Designing a nanobody against EthD

The site on EthD, the ethyl tert-butyl ether degradation protein from Alicyclobacillus, poses a problem of mixed chemistry. A helix exposes leucine, proline, alanine and valine among several glutamates, with an arginine on a nearby strand. A binder has to cover the nonpolar surface without leaving the neighboring charges buried and unpartnered.

Target sequence: MVKMVALFQRPENLPEFLAHYEEVHLPLVRQMPGLRKLELHRMYDARGGEANPFLMAEMYFDSRESLLESMKSPEGRAGGKDLQGFASGLVQIMLADVETEEF

Starting nanobody: QWQLVESGGGLVQAGGSLRLSCTASGFTIKPYFVGWYRQTAGNEREWVAFITVKGYEYYADSVKGRFTISRDNAKNTVYLQMNSLKPEDTAVYYCAASVFEESSFDIYWGQGTPVTVSS

Predicted starting complex, target first:
Amino acid sequence: MVKMVALFQRPENLPEFLAHYEEVHLPLVRQMPGLRKLELHRMYDARGGEANPFLMAEMYFDSRESLLESMKSPEGRAGGKDLQGFASGLVQIMLADVETEEF
Amino acid sequence: QWQLVESGGGLVQAGGSLRLSCTASGFTIKPYFVGWYRQTAGNEREWVAFITVKGYEYYADSVKGRFTISRDNAKNTVYLQMNSLKPEDTAVYYCAASVFEESSFDIYWGQGTPVTVSS
């Protein structure tokens, strides 16, 4: 299991950013081939204050190959292009191998 | 035909409270981001508080802990409870409903309600 992680810095116009994220960007993400799970994290500081990054998205795939193929797909490219439009300079993308331990 | 009507503004002493209301007509607020902006003389409108479609509340740093936003979808109304008011909160307050539609971020504005906080 692997995931793509997007960390978002807090924009100055938060309502416009979140409206676009929820109404335009997330629908594109949901169309990515091979996407197994999407987790959205509204972050807050451990001491109760504002967090920055304030938002984290985690997108789960079965394998690194499946993830990379999804990123190259028309749907994945549309999501990436949209991200560079509304979140330019505000997003950091990382990939992670997932090791899970349940209790 | 879409209309947002604010009420509840006025003059208040520092440390006081006001409750702003905004009722929509011609559309329902449920599928929209709804919230409040404010504008001081010579400045652009700045967001103050809003509620996402899923009901998550967000506040500007300057009002967090003092202001509370809420909505009542059945009454097609959004509220802003403003506590511990400061002179810096003096502004015209605008109700807003916003949506992305066909690659455009559209904001429907109310007329604005003046709030003056005297020291």

All structures and effects here come from computation and not from experiment. Residues are numbered sequentially along each chain, not by an antibody scheme.

At the start, the binder's Phe33 (CDR1), Trp47 (framework), Phe50 and Tyr58 (CDR2) together cover the target's Leu14, Pro15, Leu18 and Ala19. Phe100 and Phe105, in CDR3, meet the same helix. Each step makes several replacements in the current lead, the best design so far, and is judged against it.

Step 1. Y56N/E57I is expected to weaken the complex greatly. In the binder's CDR2, Tyr56 rests against the target's Arg42, which Glu57 only grazes. Asparagine lacks the ring face that suits an arginine, and isoleucine removes a complementary charge. The variant cannot be placed reliably on the target, so these explanations are inferences from the old contacts.

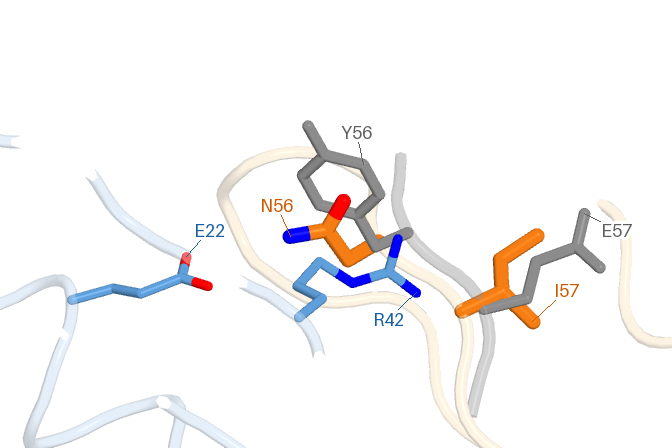
Y56N/E57I overlaid on the earlier pose near target Glu22 and Arg42, with old side chains gray, new ones orange and target residues blue. Each close-up shows one of several predicted models, with close polar atoms joined by dashes; the text counts only contacts that most of the models share.

Step 2. The predicted interaction between the target and the T52R/Y56M/E57D variant suffers badly. The binder's small Thr52 sits against the target's Glu22. Arginine offers an opposite charge but may be too bulky there, while methionine removes the ring beside the target's Arg42 and aspartate shortens a marginal contact. No dependable model separates these effects.

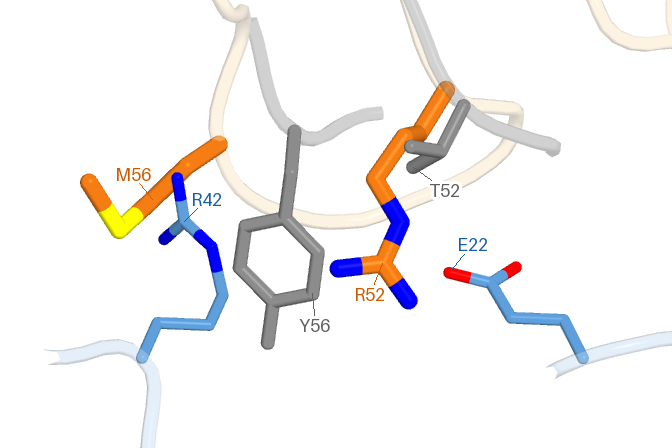
T52R and Y56M overlaid on the earlier pose, with target Glu22 and Arg42.

Step 3. The V99R/F100I variant is predicted to bind less tightly than the current lead. In CDR3, Val99 has no steady partner, whereas Phe100 covers the target's Ala19, His20 and Val24. The smaller isoleucine could cover less, or arginine could disturb the loop, but the new arrangement is too uncertain to tell.

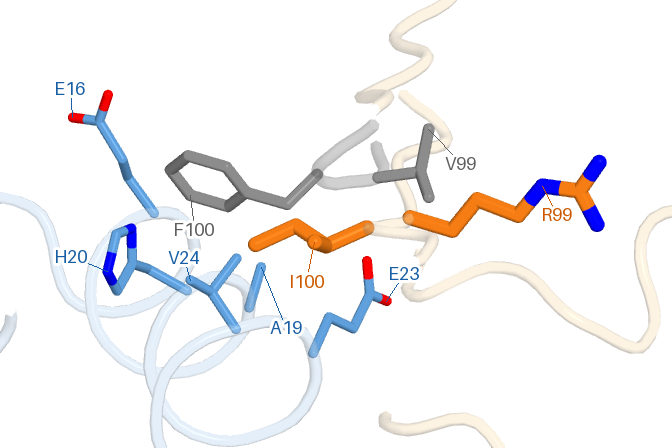
V99R/F100I overlaid on the earlier pose, with target Ala19, His20, Glu23 and Val24.

Step 4. The computed effect of F33Q/F100I/F105Y on binding is a large reduction. All three binder phenylalanines converge on the target's Ala19, with Phe33 also reaching the target's Leu18 and Glu22, and Phe105 its Glu16. The new contacts are unresolved, though a polar glutamine plausibly makes a poor cover for alanine and leucine.

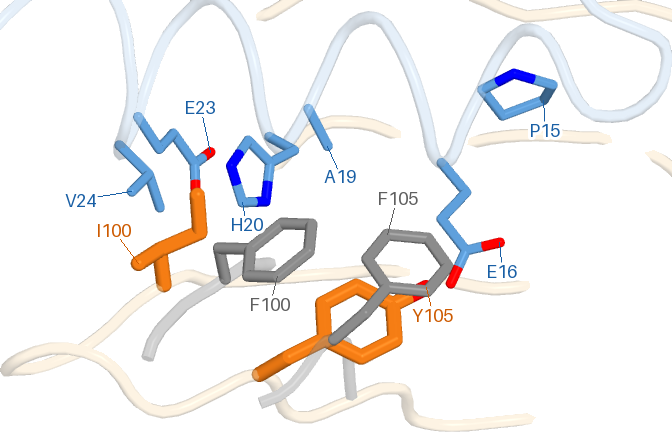
F100I and F105Y overlaid on the earlier pose, with target Glu16, Ala19, His20 and Val24.

Step 5. The modelled interaction made by the F33Q/K54S/F100V variant loses much strength against the current lead. Serine should relieve repulsion between the binder's Lys54 and the target's Arg30. Any such benefit seems outweighed by taking two aromatic rings off the helix, although no trustworthy pose confirms this.

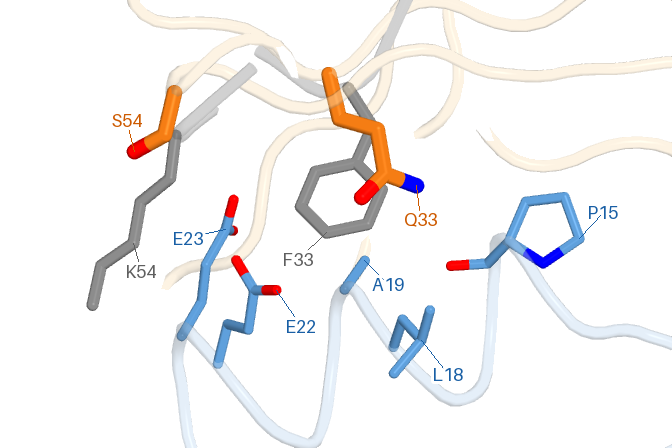
F33Q and K54S overlaid on the earlier pose, with target Leu18, Ala19 and Glu22.

Step 6. Y56N/F100I is expected to weaken the complex severely. It alters two separate contacts, one with the target's Arg42 and one around its His20, and leaves no clear binding mode. The loss exceeds that of step 3, which shares F100I, suggesting that Y56N is a costlier companion than V99R.

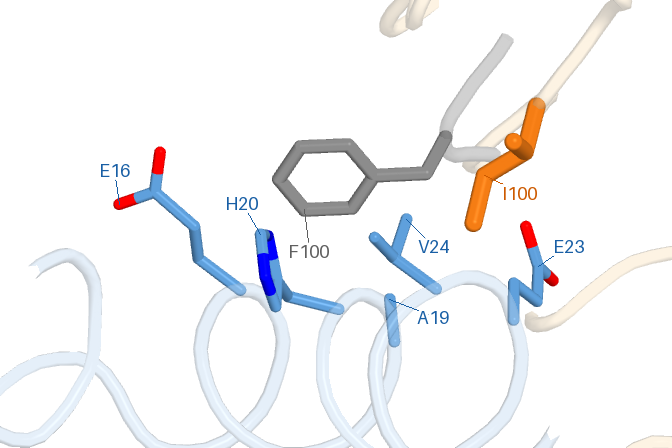
F100I overlaid on the earlier pose, with target Ala19, His20 and Val24.

Step 7. The predicted interaction between the target and the V53I/V99R variant suffers heavily. The binder's Val53, in CDR2, only brushes the target's Glu22 and Glu23, and its Val99 makes no lasting contact. With the variant's placement uncertain, the contacts do not explain the loss.

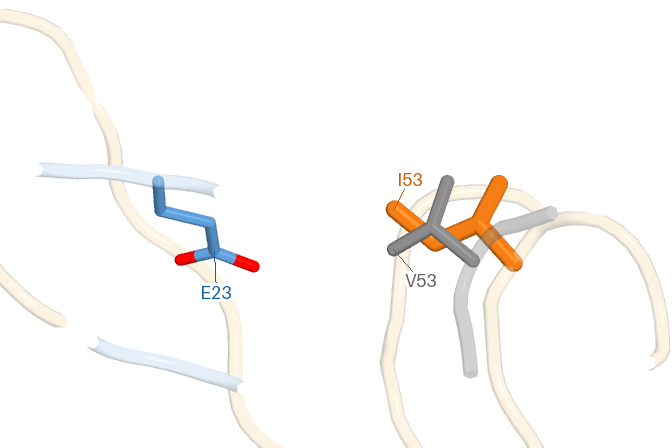
V53I overlaid on the earlier pose, with target Glu23.

Step 8. The F33Q/V99I/F100I variant is computed to bind far less tightly than the current lead, still the starting design. V99I is a mild change at a position without steady contact. As in steps 4 and 5, suspicion falls on losing two rings around the target's Ala19 and adding an amide, but there is no reliable structure to check.

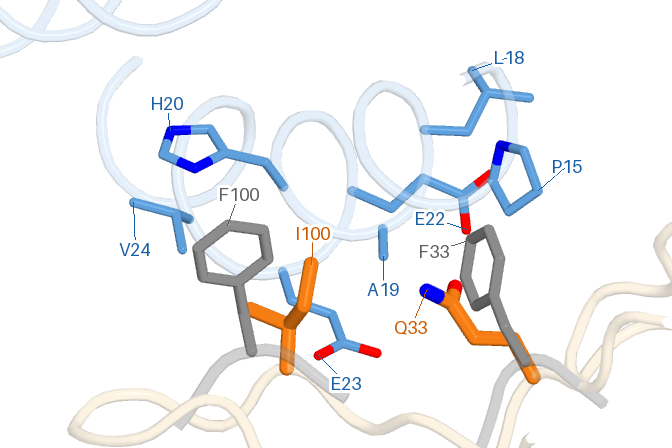
F33Q and F100I overlaid on the earlier pose, with target Leu18, Ala19, His20 and Val24.

Step 9. The predicted effect of F100I/D106V on binding is a large improvement. The binder's Ile100 keeps the contacts with the target's Ala19, His20 and Val24, and adds both packing and a backbone hydrogen bond to the target's Glu23. Binder position 106 has no steady contact before or after, but removing its negative charge may help CDR3 approach an acidic helix or settle into a better shape. F100I also appears in four losing variants, so its companions seem to matter, and the credit belongs to the pair. Both replacements carry forward into the current lead.

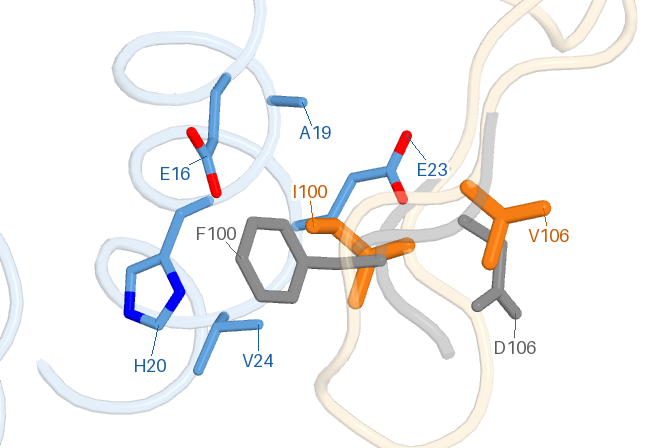
F100I/D106V, with target Ala19, His20, Glu23 and Val24.

Step 10. The modelled interaction made by the F33Q/E57I/I100V variant loses a great deal of strength. The binder's Glu57 has no steady partner in this lead, so the likelier costs are glutamine against the target's Leu18 and Ala19, and a valine with less reach than isoleucine. The variant's own contacts remain undetermined.

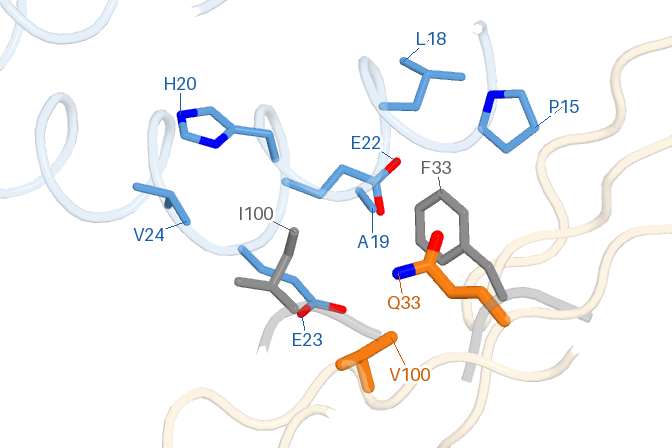
F33Q and I100V overlaid on the earlier pose, with target Leu18, Ala19, Glu23 and Val24.

Step 11. F50Y/Y56F/F105S is expected to weaken the complex sharply. The binder's Phe50 lies on the target's Leu14, Pro15 and Leu18, where an added hydroxyl may find no partner. Serine gives up the ring covering the target's Pro15, Glu16 and Ala19, and Y56F drops a hydroxyl near its Arg42. Without a credible pose, any of these could be responsible.

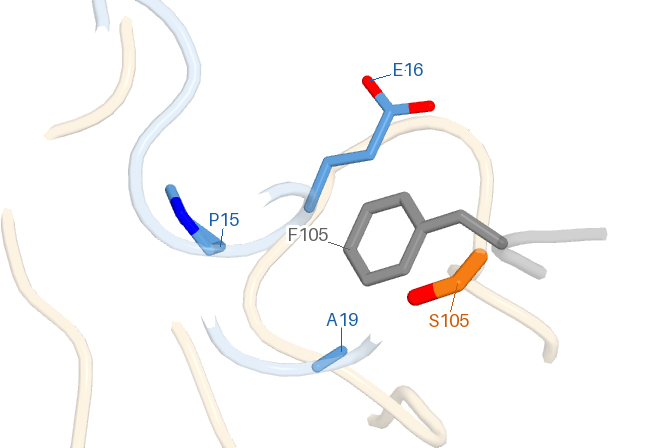
F105S overlaid on the earlier pose, with target Pro15, Glu16 and Ala19.

Step 12. The computed interaction between the target and the F33Q/Y56S/I100V variant suffers greatly. Three contacting side chains shrink, two on the target's helix and one at its Arg42. No settled arrangement emerges, and lost packing is a reasonable guess at the cause.

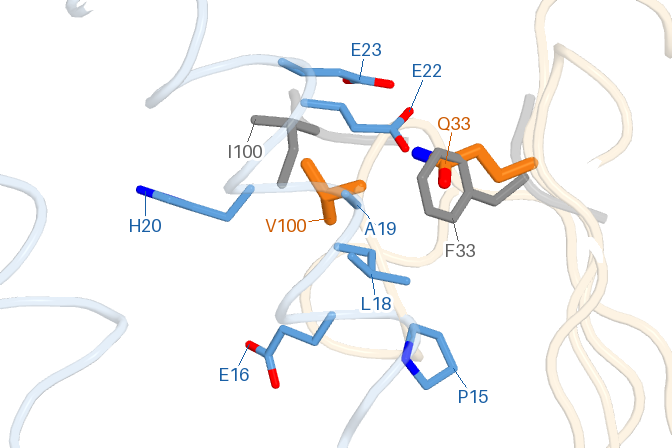
F33Q and I100V overlaid on the earlier pose, with target Leu18, Ala19, His20 and Glu23.

Step 13. The F33L/E57I/V99R variant is predicted to bind more tightly than the current lead. The binder's Leu33 touches the target's Pro15 and Ala19, where phenylalanine touched Leu18, Ala19 and Glu22. The binder's Thr52 takes over the packing against the target's Leu18 and Glu22 and hydrogen-bonds to the latter. Leucine may thus let CDR2 settle closer while, unlike glutamine, keeping the patch nonpolar.

The binder's Ile57 gains a backbone hydrogen bond to the target's Arg42, and its Arg99, like the valine before it, only skims the target's Glu23. Two hydrogen bonds disappear, from binder Trp47 to the backbone of target Glu12 and from the backbone of binder Tyr59 to target Arg10. No single replacement can claim the net gain, and all three join the current lead.

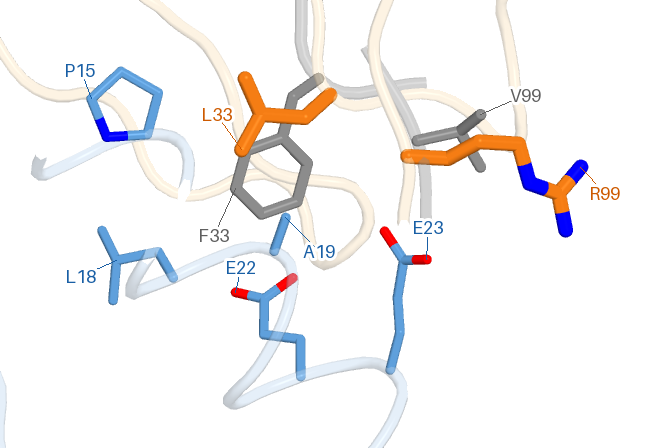
F33L and V99R, with target Pro15, Leu18, Ala19, Glu22 and Glu23.

Step 14. The computed effect of L33Q/Y56S/I100V on binding is a large reduction. These are the residues introduced in step 12, and again the variant cannot be positioned with confidence. Glutamine now displaces a similarly sized leucine from the target's Pro15 and Ala19, which hints at a polarity problem, though trimming the other two side chains could also account for the loss.

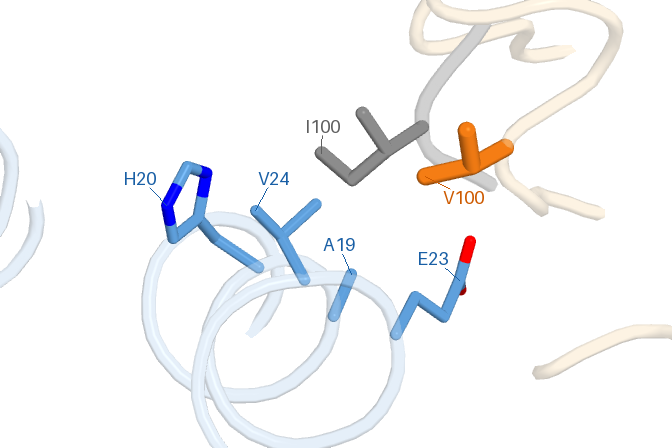
I100V overlaid on the earlier pose, with target Ala19, His20, Glu23 and Val24.

Step 15. The modelled interaction made by the V53I/I100T/F105Y variant keeps roughly the strength of the current lead. The binder's Ile53 retains a backbone hydrogen bond to the target's Glu22 and adds contact with its Glu23. Thr100 gives up packing against the target's Ala19 and Glu23, but keeps the backbone bond to Glu23 and adds a hydrogen bond to the backbone of the target's His20. The binder's Tyr105 covers the same residues as phenylalanine, and its Arg99 gains a salt bridge to the target's Glu23. New polar contacts may simply offset lost packing, and the lead is unchanged.

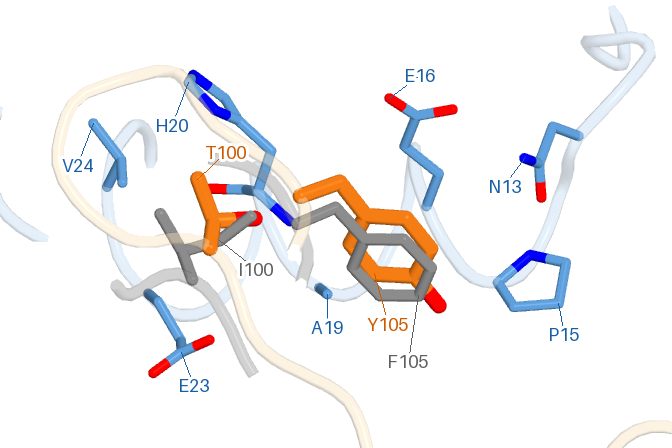
I100T and F105Y, with target Pro15, Glu16, Ala19, His20, Glu23 and Val24.

Step 16. V53I/Y56N is expected to weaken the complex greatly. In the lead, Val53 bonds through its backbone to the target's Glu22, and Tyr56 leans on the target's Arg42. The variant has no convincing pose, but since V53I is tolerated in step 15, losing the tyrosine is the likelier cause.

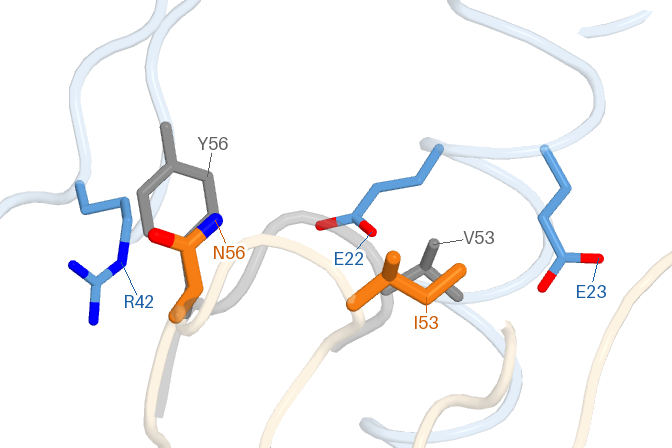
V53I/Y56N overlaid on the earlier pose, with target Glu22, Glu23 and Arg42.

The best design overall comes from step 13 and carries F33L/E57I/V99R/F100I/D106V. It is predicted to bind far better than the start, with moderate confidence in the modelled interface.

Final sequence: QWQLVESGGGLVQAGGSLRLSCTASGFTIKPYLVGWYRQTAGNEREWVAFITVKGYIYYADSVKGRFTISRDNAKNTVYLQMNSLKPEDTAVYYCAASRIEESSFVIYWGQGTPVTVSS

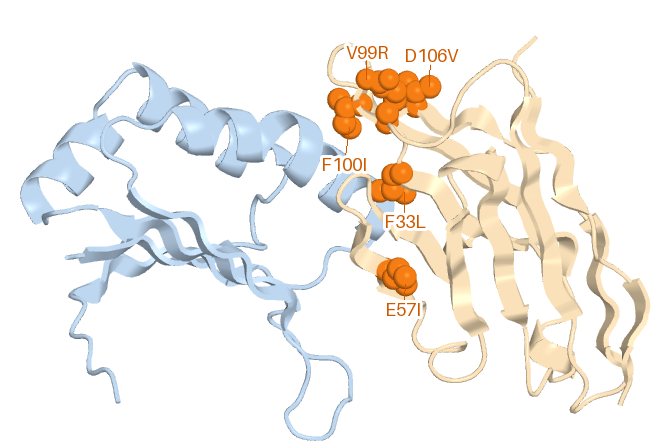
The final complex, with the target pale blue, the binder pale orange and side chains that differ from the start as orange spheres.

The predictions favor a nonpolar cover for the target's helix. The binder's Trp47, Phe50 and Tyr58 supply aromatic rings over the target's Leu14, Pro15 and Leu18, while its Leu33, Ile100 and Phe105 surround the target's Ala19. Threonine at 100 and tyrosine at 105 are tolerated in one combination. Around this core, the models favor partners for the target's charges: binder residues 52 to 54 hydrogen-bond to Glu22, residue 100 to Glu23, and residues 57 and 58 to Arg42, often through the backbone. The binder's Lys64 pairs with the target's Glu50.

The predictions also favor keeping the binder's Tyr56 against the target's Arg42, since every variant that replaces it fares much worse. Glutamine at binder position 33 is likewise best avoided, while valine at 100 appears only alongside it and cannot be judged separately. These preferences all rest on combined replacements, and F100I, E57I and V99R each occur in both losses and gains, so their predicted value has to be judged in the design that carries them.